# Substitutions in a minibinder against a Priestia DUF4183 protein

The target was a DUF4183 domain-containing protein from Priestia.

Target sequence: MATTSLLYVTSSDGEKLEYTDSDASPNSETNEILSPSEVSYINLFINGMIQPQSNYTVEKGKLVLNEPLEETTPIVLQFIIIN

Starting binder: SSELQEELEKRMTPKNVKIALENAPELGKKFKRIAEEKGYDPTNEDDNAKIMMEAIDELAKEKS

Predicted structure:
Amino acid sequence: MATTSLLYVTSSDGEKLEYTDSDASPNSETNEILSPSEVSYINLFINGMIQPQSNYTVEKGKLVLNEPLEETTPIVLQFIIIN
Amino acid sequence: SSELQEELEKRMTPKNVKIALENAPELGKKFKRIAEEKGYDPTNEDDNAKIMMEAIDELAKEKS
């Protein structure tokens, strides 16, 4: 069973709720936000803490948070693909 | 479970968060390898936490 984990990494500016492909850190494994229909599972980590699915929405090219984060807060979006 | 999530949160110190952010491709590769070697299910919340903790521990050791 083949597992792929792709990480999109960014950080908050203190105000924005929407993050797109262009917000990816240069250190990201992927700069593309994949849709839920393209992957097996999505996890969001904020400051290293996994978030319940109800706290955010993901669609192709866009991550939307329910509330703004403090400036510089690390954000990691993990895409899991199982073949 | 809440116990594994608490352990992951403790493992994600400011130093480890910085390492993960700076080395996301390596972390992703470690996550994949550990999931496959240990037979963990990365879509299970408890298993995902276990994989991530092992991957972070290994990465942090390499970057220390």

Every structure and outcome here came from computer prediction, with nothing measured at the bench.

## 1. M12L

M12L, in a binder loop, gave a predicted gain over the start and became the running best. Leucine rested against target G48, as methionine had. Binder Q5 shifted from target I50 to M49, binder L8 reached M49 and V17 reached G48, while binder K32 let go of target T3. The branched, less flexible side chain may have settled this region against the target's loop.

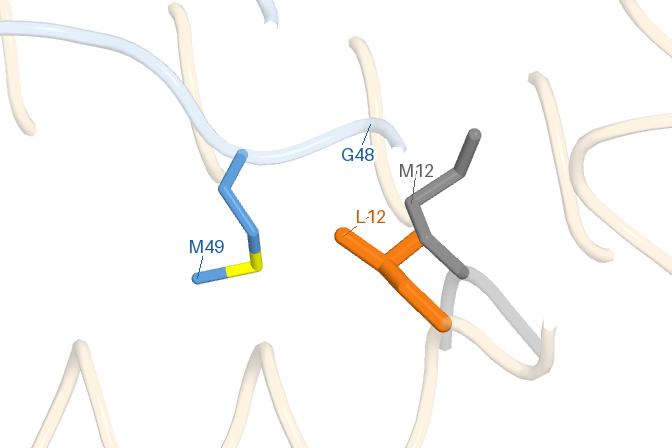
M12L beside target G48 and M49, with the old side chain gray, the new one orange and target residues blue. In every panel, a dashed line is a polar contact in that particular model; only those that persist from model to model count as bonds in the text.

## 2. Q5M

Q5M, in binder helix 1, produced a large predicted loss. Glutamine had lain against target M49, but the mutant could not be placed confidently on the target. The polar amide may have mattered, although that contact did not explain so large an effect.

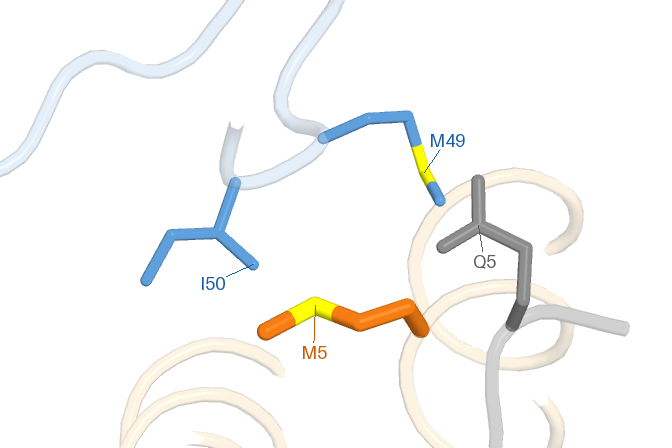
Q5M laid onto the earlier design's pose, near target M49 and I50.

## 3. T43I

The prediction was essentially unchanged by the binder loop substitution T43I, which was not kept. Both β-branched residues leaned on target Y41, suggesting that the threonine hydroxyl was dispensable. Elsewhere, binder Q5 lost contact with target M49.

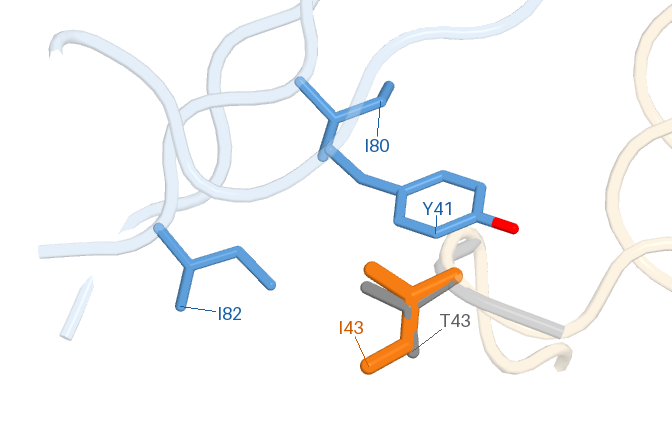
T43I with target Y41, I80 and I82.

## 4. E45I

A large predicted loss followed E45I in binder helix 4. Glutamate had rested on target I50, whereas the mutant had no reliable binding pose. Despite that hydrophobic neighbor, the site may have needed a flexible side chain with a polar tip.

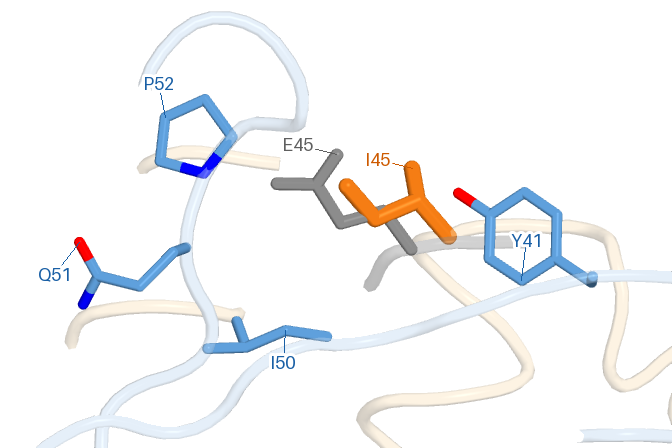
E45I with target Y41, I50, Q51 and P52.

## 5. E22Q

E22Q, in binder helix 2, brought a predicted gain and joined M12L in the running best. Both side chains only grazed target N27. Binder A24 picked up target S28, while binder Q5 lost target M49. Removing a negative charge near a loop carrying target E29 may have helped.

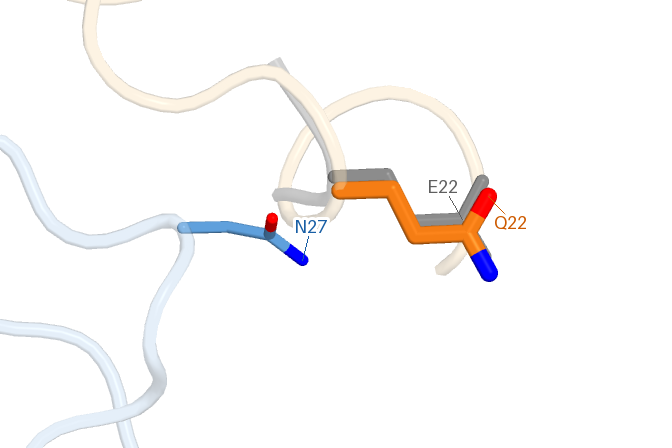
E22Q beside target N27.

## 6. A24Q

Substituting A24Q in binder helix 3 caused a large predicted loss. Alanine had sat against target S28, and with glutamine the complex became uncertain. There was probably too little room beside this target loop for a longer side chain.

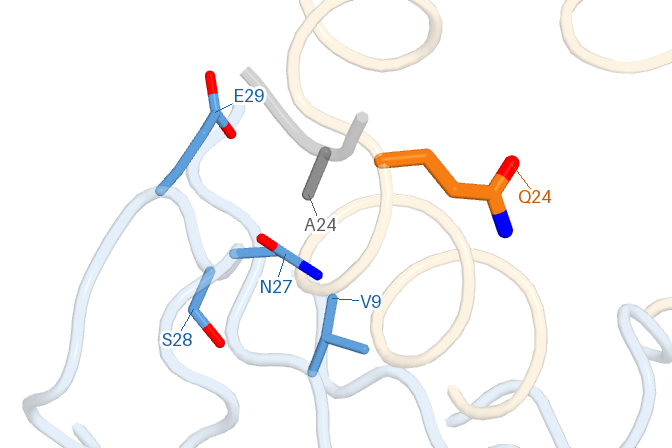
A24Q laid onto the earlier design's pose, near target V9, N27, S28 and E29.

## 7. I56T

I56T, in binder helix 4, registered as a predicted loss. Isoleucine had brushed target G48, while threonine made no lasting contact with the target. The smaller, more polar residue may also have weakened the binder's own packing.

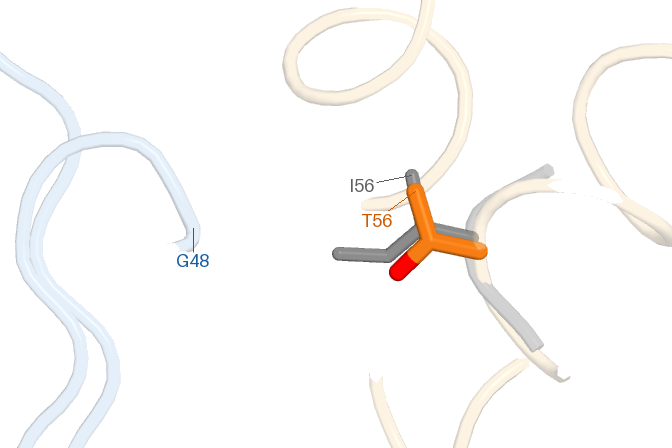
I56T near target G48.

## 8. L27G

With L27G in binder helix 3, the predicted loss was large. Leucine had made a hydrophobic contact with L7 on a target strand, and the mutant lacked a dependable pose. Glycine removed that side chain and probably destabilized the helix too.

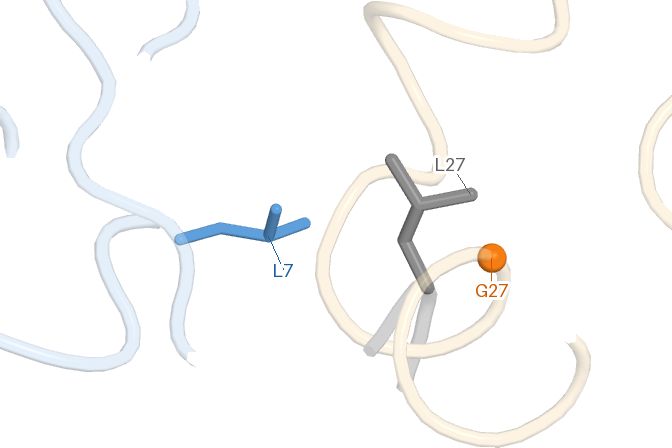
L27G beside target L7.

## 9. L27K

L27K, at the same binder position, also gave a large predicted loss. Leucine's contact with target L7 gave way to an uncertain binding mode. Lysine offered a long carbon chain, but its charge was probably costly against this nonpolar surface.

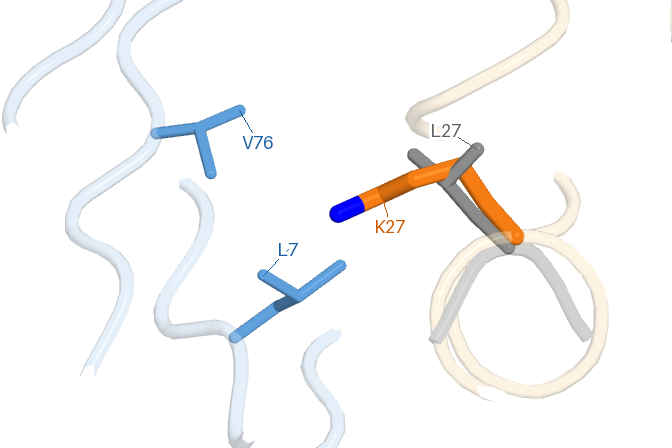
L27K laid onto the earlier design's pose, near target L7 and V76.

## 10. F31R

The helix 3 substitution F31R led to a large predicted loss. The binder's phenylalanine had covered target S5, Q78 and I80, whereas the arginine mutant found no convincing placement. A flat, nonpolar ring apparently suited these strands better than a flexible, charged chain.

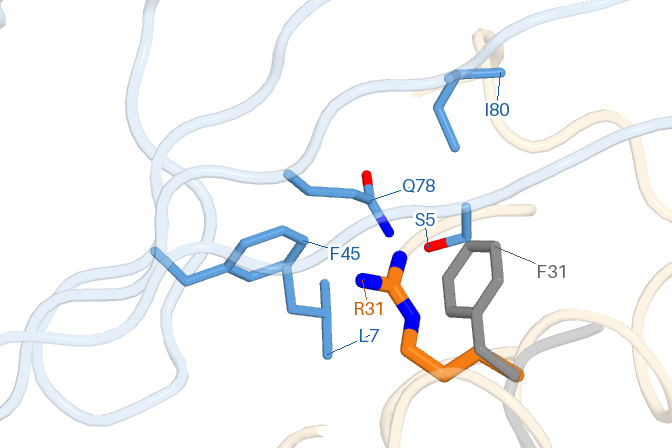
F31R laid onto the earlier design's pose, near target S5, L7, F45, Q78 and I80.

## 11. E45R

E45R, in binder helix 4, yielded a predicted gain and was carried forward. Arginine preserved the contact with target I50. Binder Q22 and A24 gained backbone hydrogen bonds to target N27, although binder F31 lost target I80. Like glutamate and unlike isoleucine, arginine has a flexible stem and a polar tip; its extra reach or positive charge may have suited this acidic target.

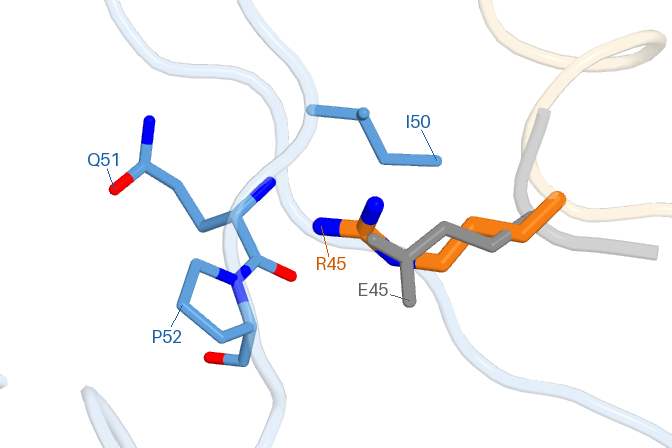
E45R with target I50, Q51 and P52.

## 12. L8Q

A predicted gain came with L8Q in binder helix 1, and the mutant became the running best. Glutamine lay against target M49 just as leucine had, and no other contacts changed, so the interface offered no clear explanation.

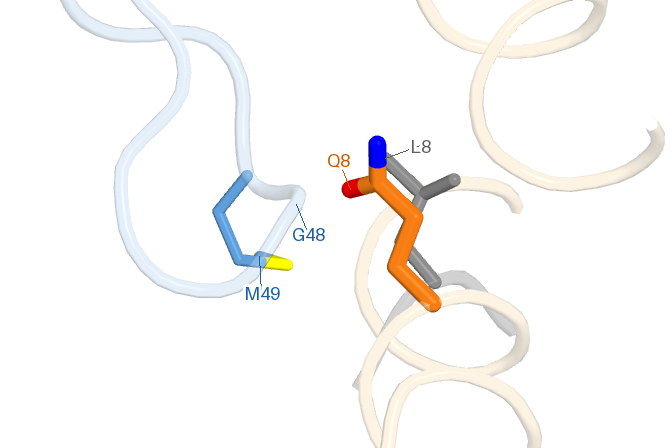
L8Q beside target G48 and M49.

## 13. L12M

Reverting the binder loop with L12M was neutral in the prediction, and leucine stayed. Methionine kept the contact with target G48, while binder Q8 added a hydrogen bond to the G48 backbone and binder E9 reached target M49. These extra contacts brought no benefit, and leucine's earlier advantage seemed to depend on the surrounding sequence.

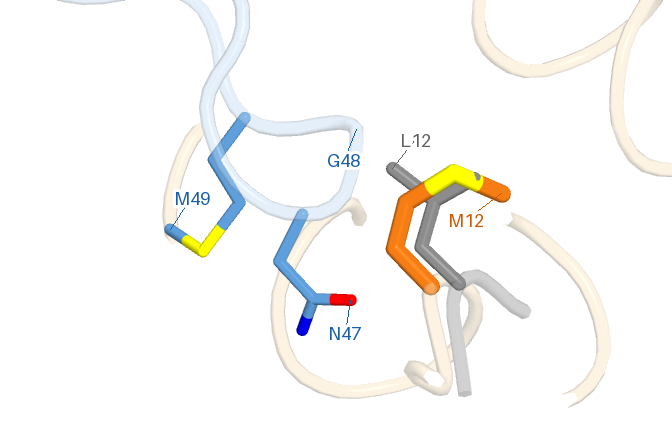
L12M with target N47, G48 and M49.

## 14. M53K

M53K, in binder helix 4, resulted in a large predicted loss. Methionine had no persistent target contact, yet the mutant could not be positioned reliably. The effect was plausibly indirect, with a charge disturbing the packing between the binder's helices.

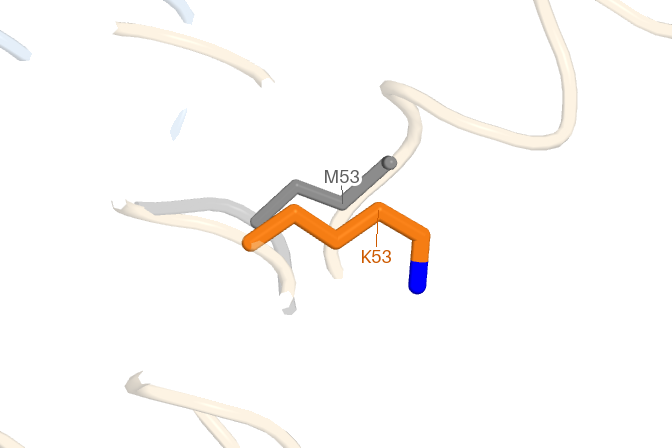
M53K, with no target residue close enough to be drawn.

## 15. P42V

The binder loop substitution P42V showed a predicted loss. Proline had skimmed target T3, and valine lightly touched both T3 and I80. However, binder T43 lost target I82, and the backbone hydrogen bond between binder A24 and target N27 disappeared. Proline's rigidity may have held the loop in a useful shape.

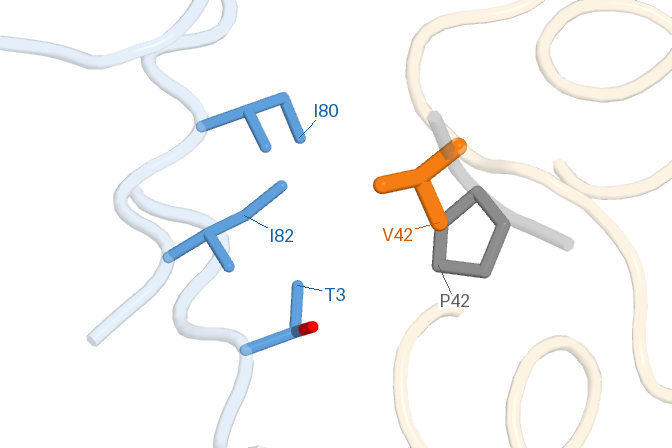
P42V with target T3, I80 and I82.

## 16. K63Y

Near the end of binder helix 4, K63Y gave a predicted loss. Neither residue engaged the target consistently, leaving the result unexplained by contacts.

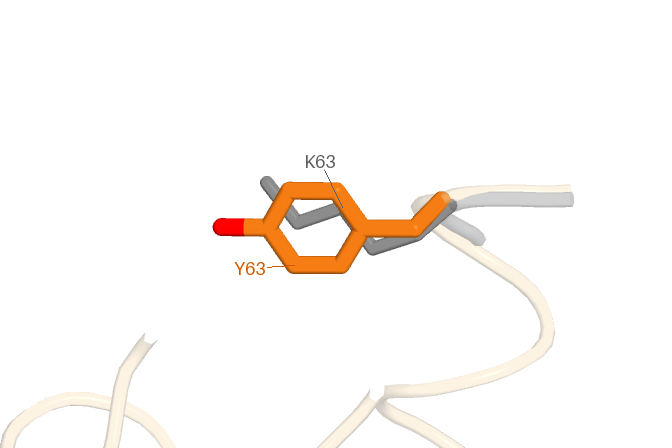
K63Y, with no target residue close enough to be drawn.

## 17. L27A

For L27A in binder helix 3, the outcome was a predicted loss. Alanine only just reached target L7, where leucine had been firmly seated, and binder L21 lost target V9 and P74. The setback was milder than with glycine or lysine, perhaps because alanine kept the site helical and uncharged while leaving it underfilled.

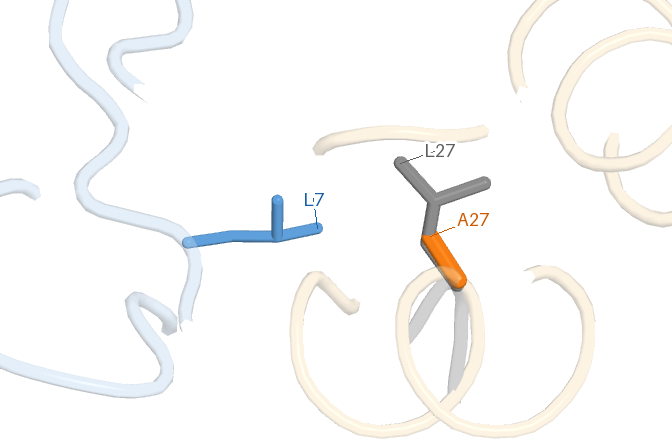
L27A beside target L7.

## 18. L12F

L12F, in the binder loop, returned a predicted loss. Phenylalanine still met target G48, but binder R45 lost a hydrogen bond to the backbone of target Q51. The ring may have been too bulky for a site that accepted leucine and methionine.

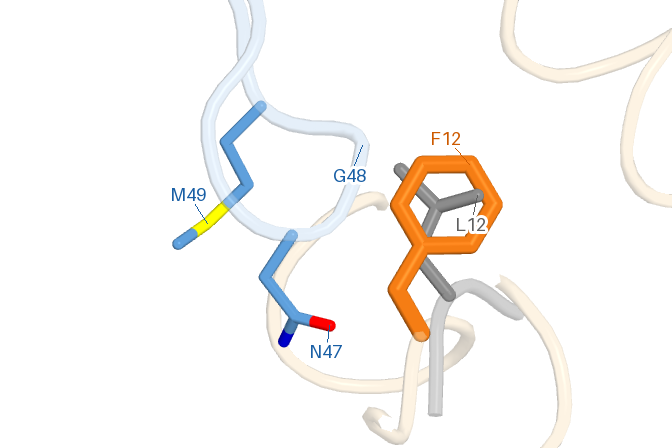
L12F with target N47, G48 and M49.

## Final design and target preferences

The best design overall was mutant 12, carrying L8Q, M12L, E22Q and E45R. It showed a large predicted gain over the start and a confidently modelled interface.

Final binder: SSELQEEQEKRLTPKNVKIALQNAPELGKKFKRIAEEKGYDPTNRDDNAKIMMEAIDELAKEKS

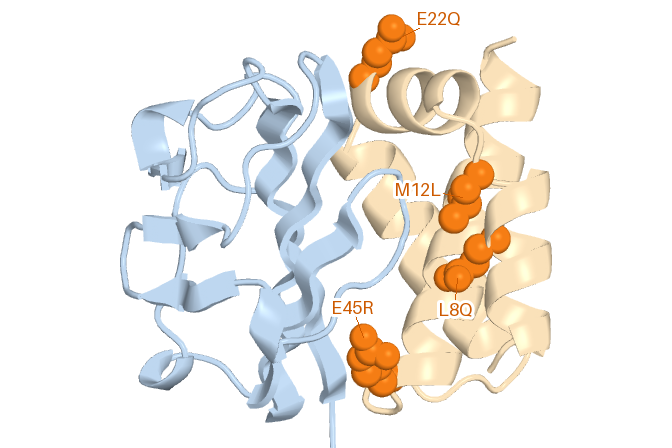
The whole final complex, with the target pale blue, the binder pale orange and side chains that differ from the start as orange spheres.

The predictions favored nonpolar cover for the target's strands: binder L27 on target L7, and binder F31 on target Q78. Shrinking the first or placing a positive charge at either was unfavorable. Binder L21 extended this cover across target V9, P74 and V76, and binder M52 met target F45. Binder K18 and N48 hydrogen-bonded to target T72 and Q78, respectively, though none of these four binder positions was varied.

Along the target's G48–Q51 loop, the predictions preferred a medium-sized, nonaromatic hydrophobic residue at binder position 12, glutamine at 8, and arginine at 45, which lay on target I50 and bonded to the Q51 backbone. Beside target N27 and S28, they favored neutral glutamine at binder position 22 and small alanine at 24. Against target Y41, either threonine or isoleucine served at binder position 43.

The predictions argued against hydrophobic replacements at binder positions 5 and 45, and for retaining binder P42, M53, I56 and K63, which mattered despite having little or no contact with the target.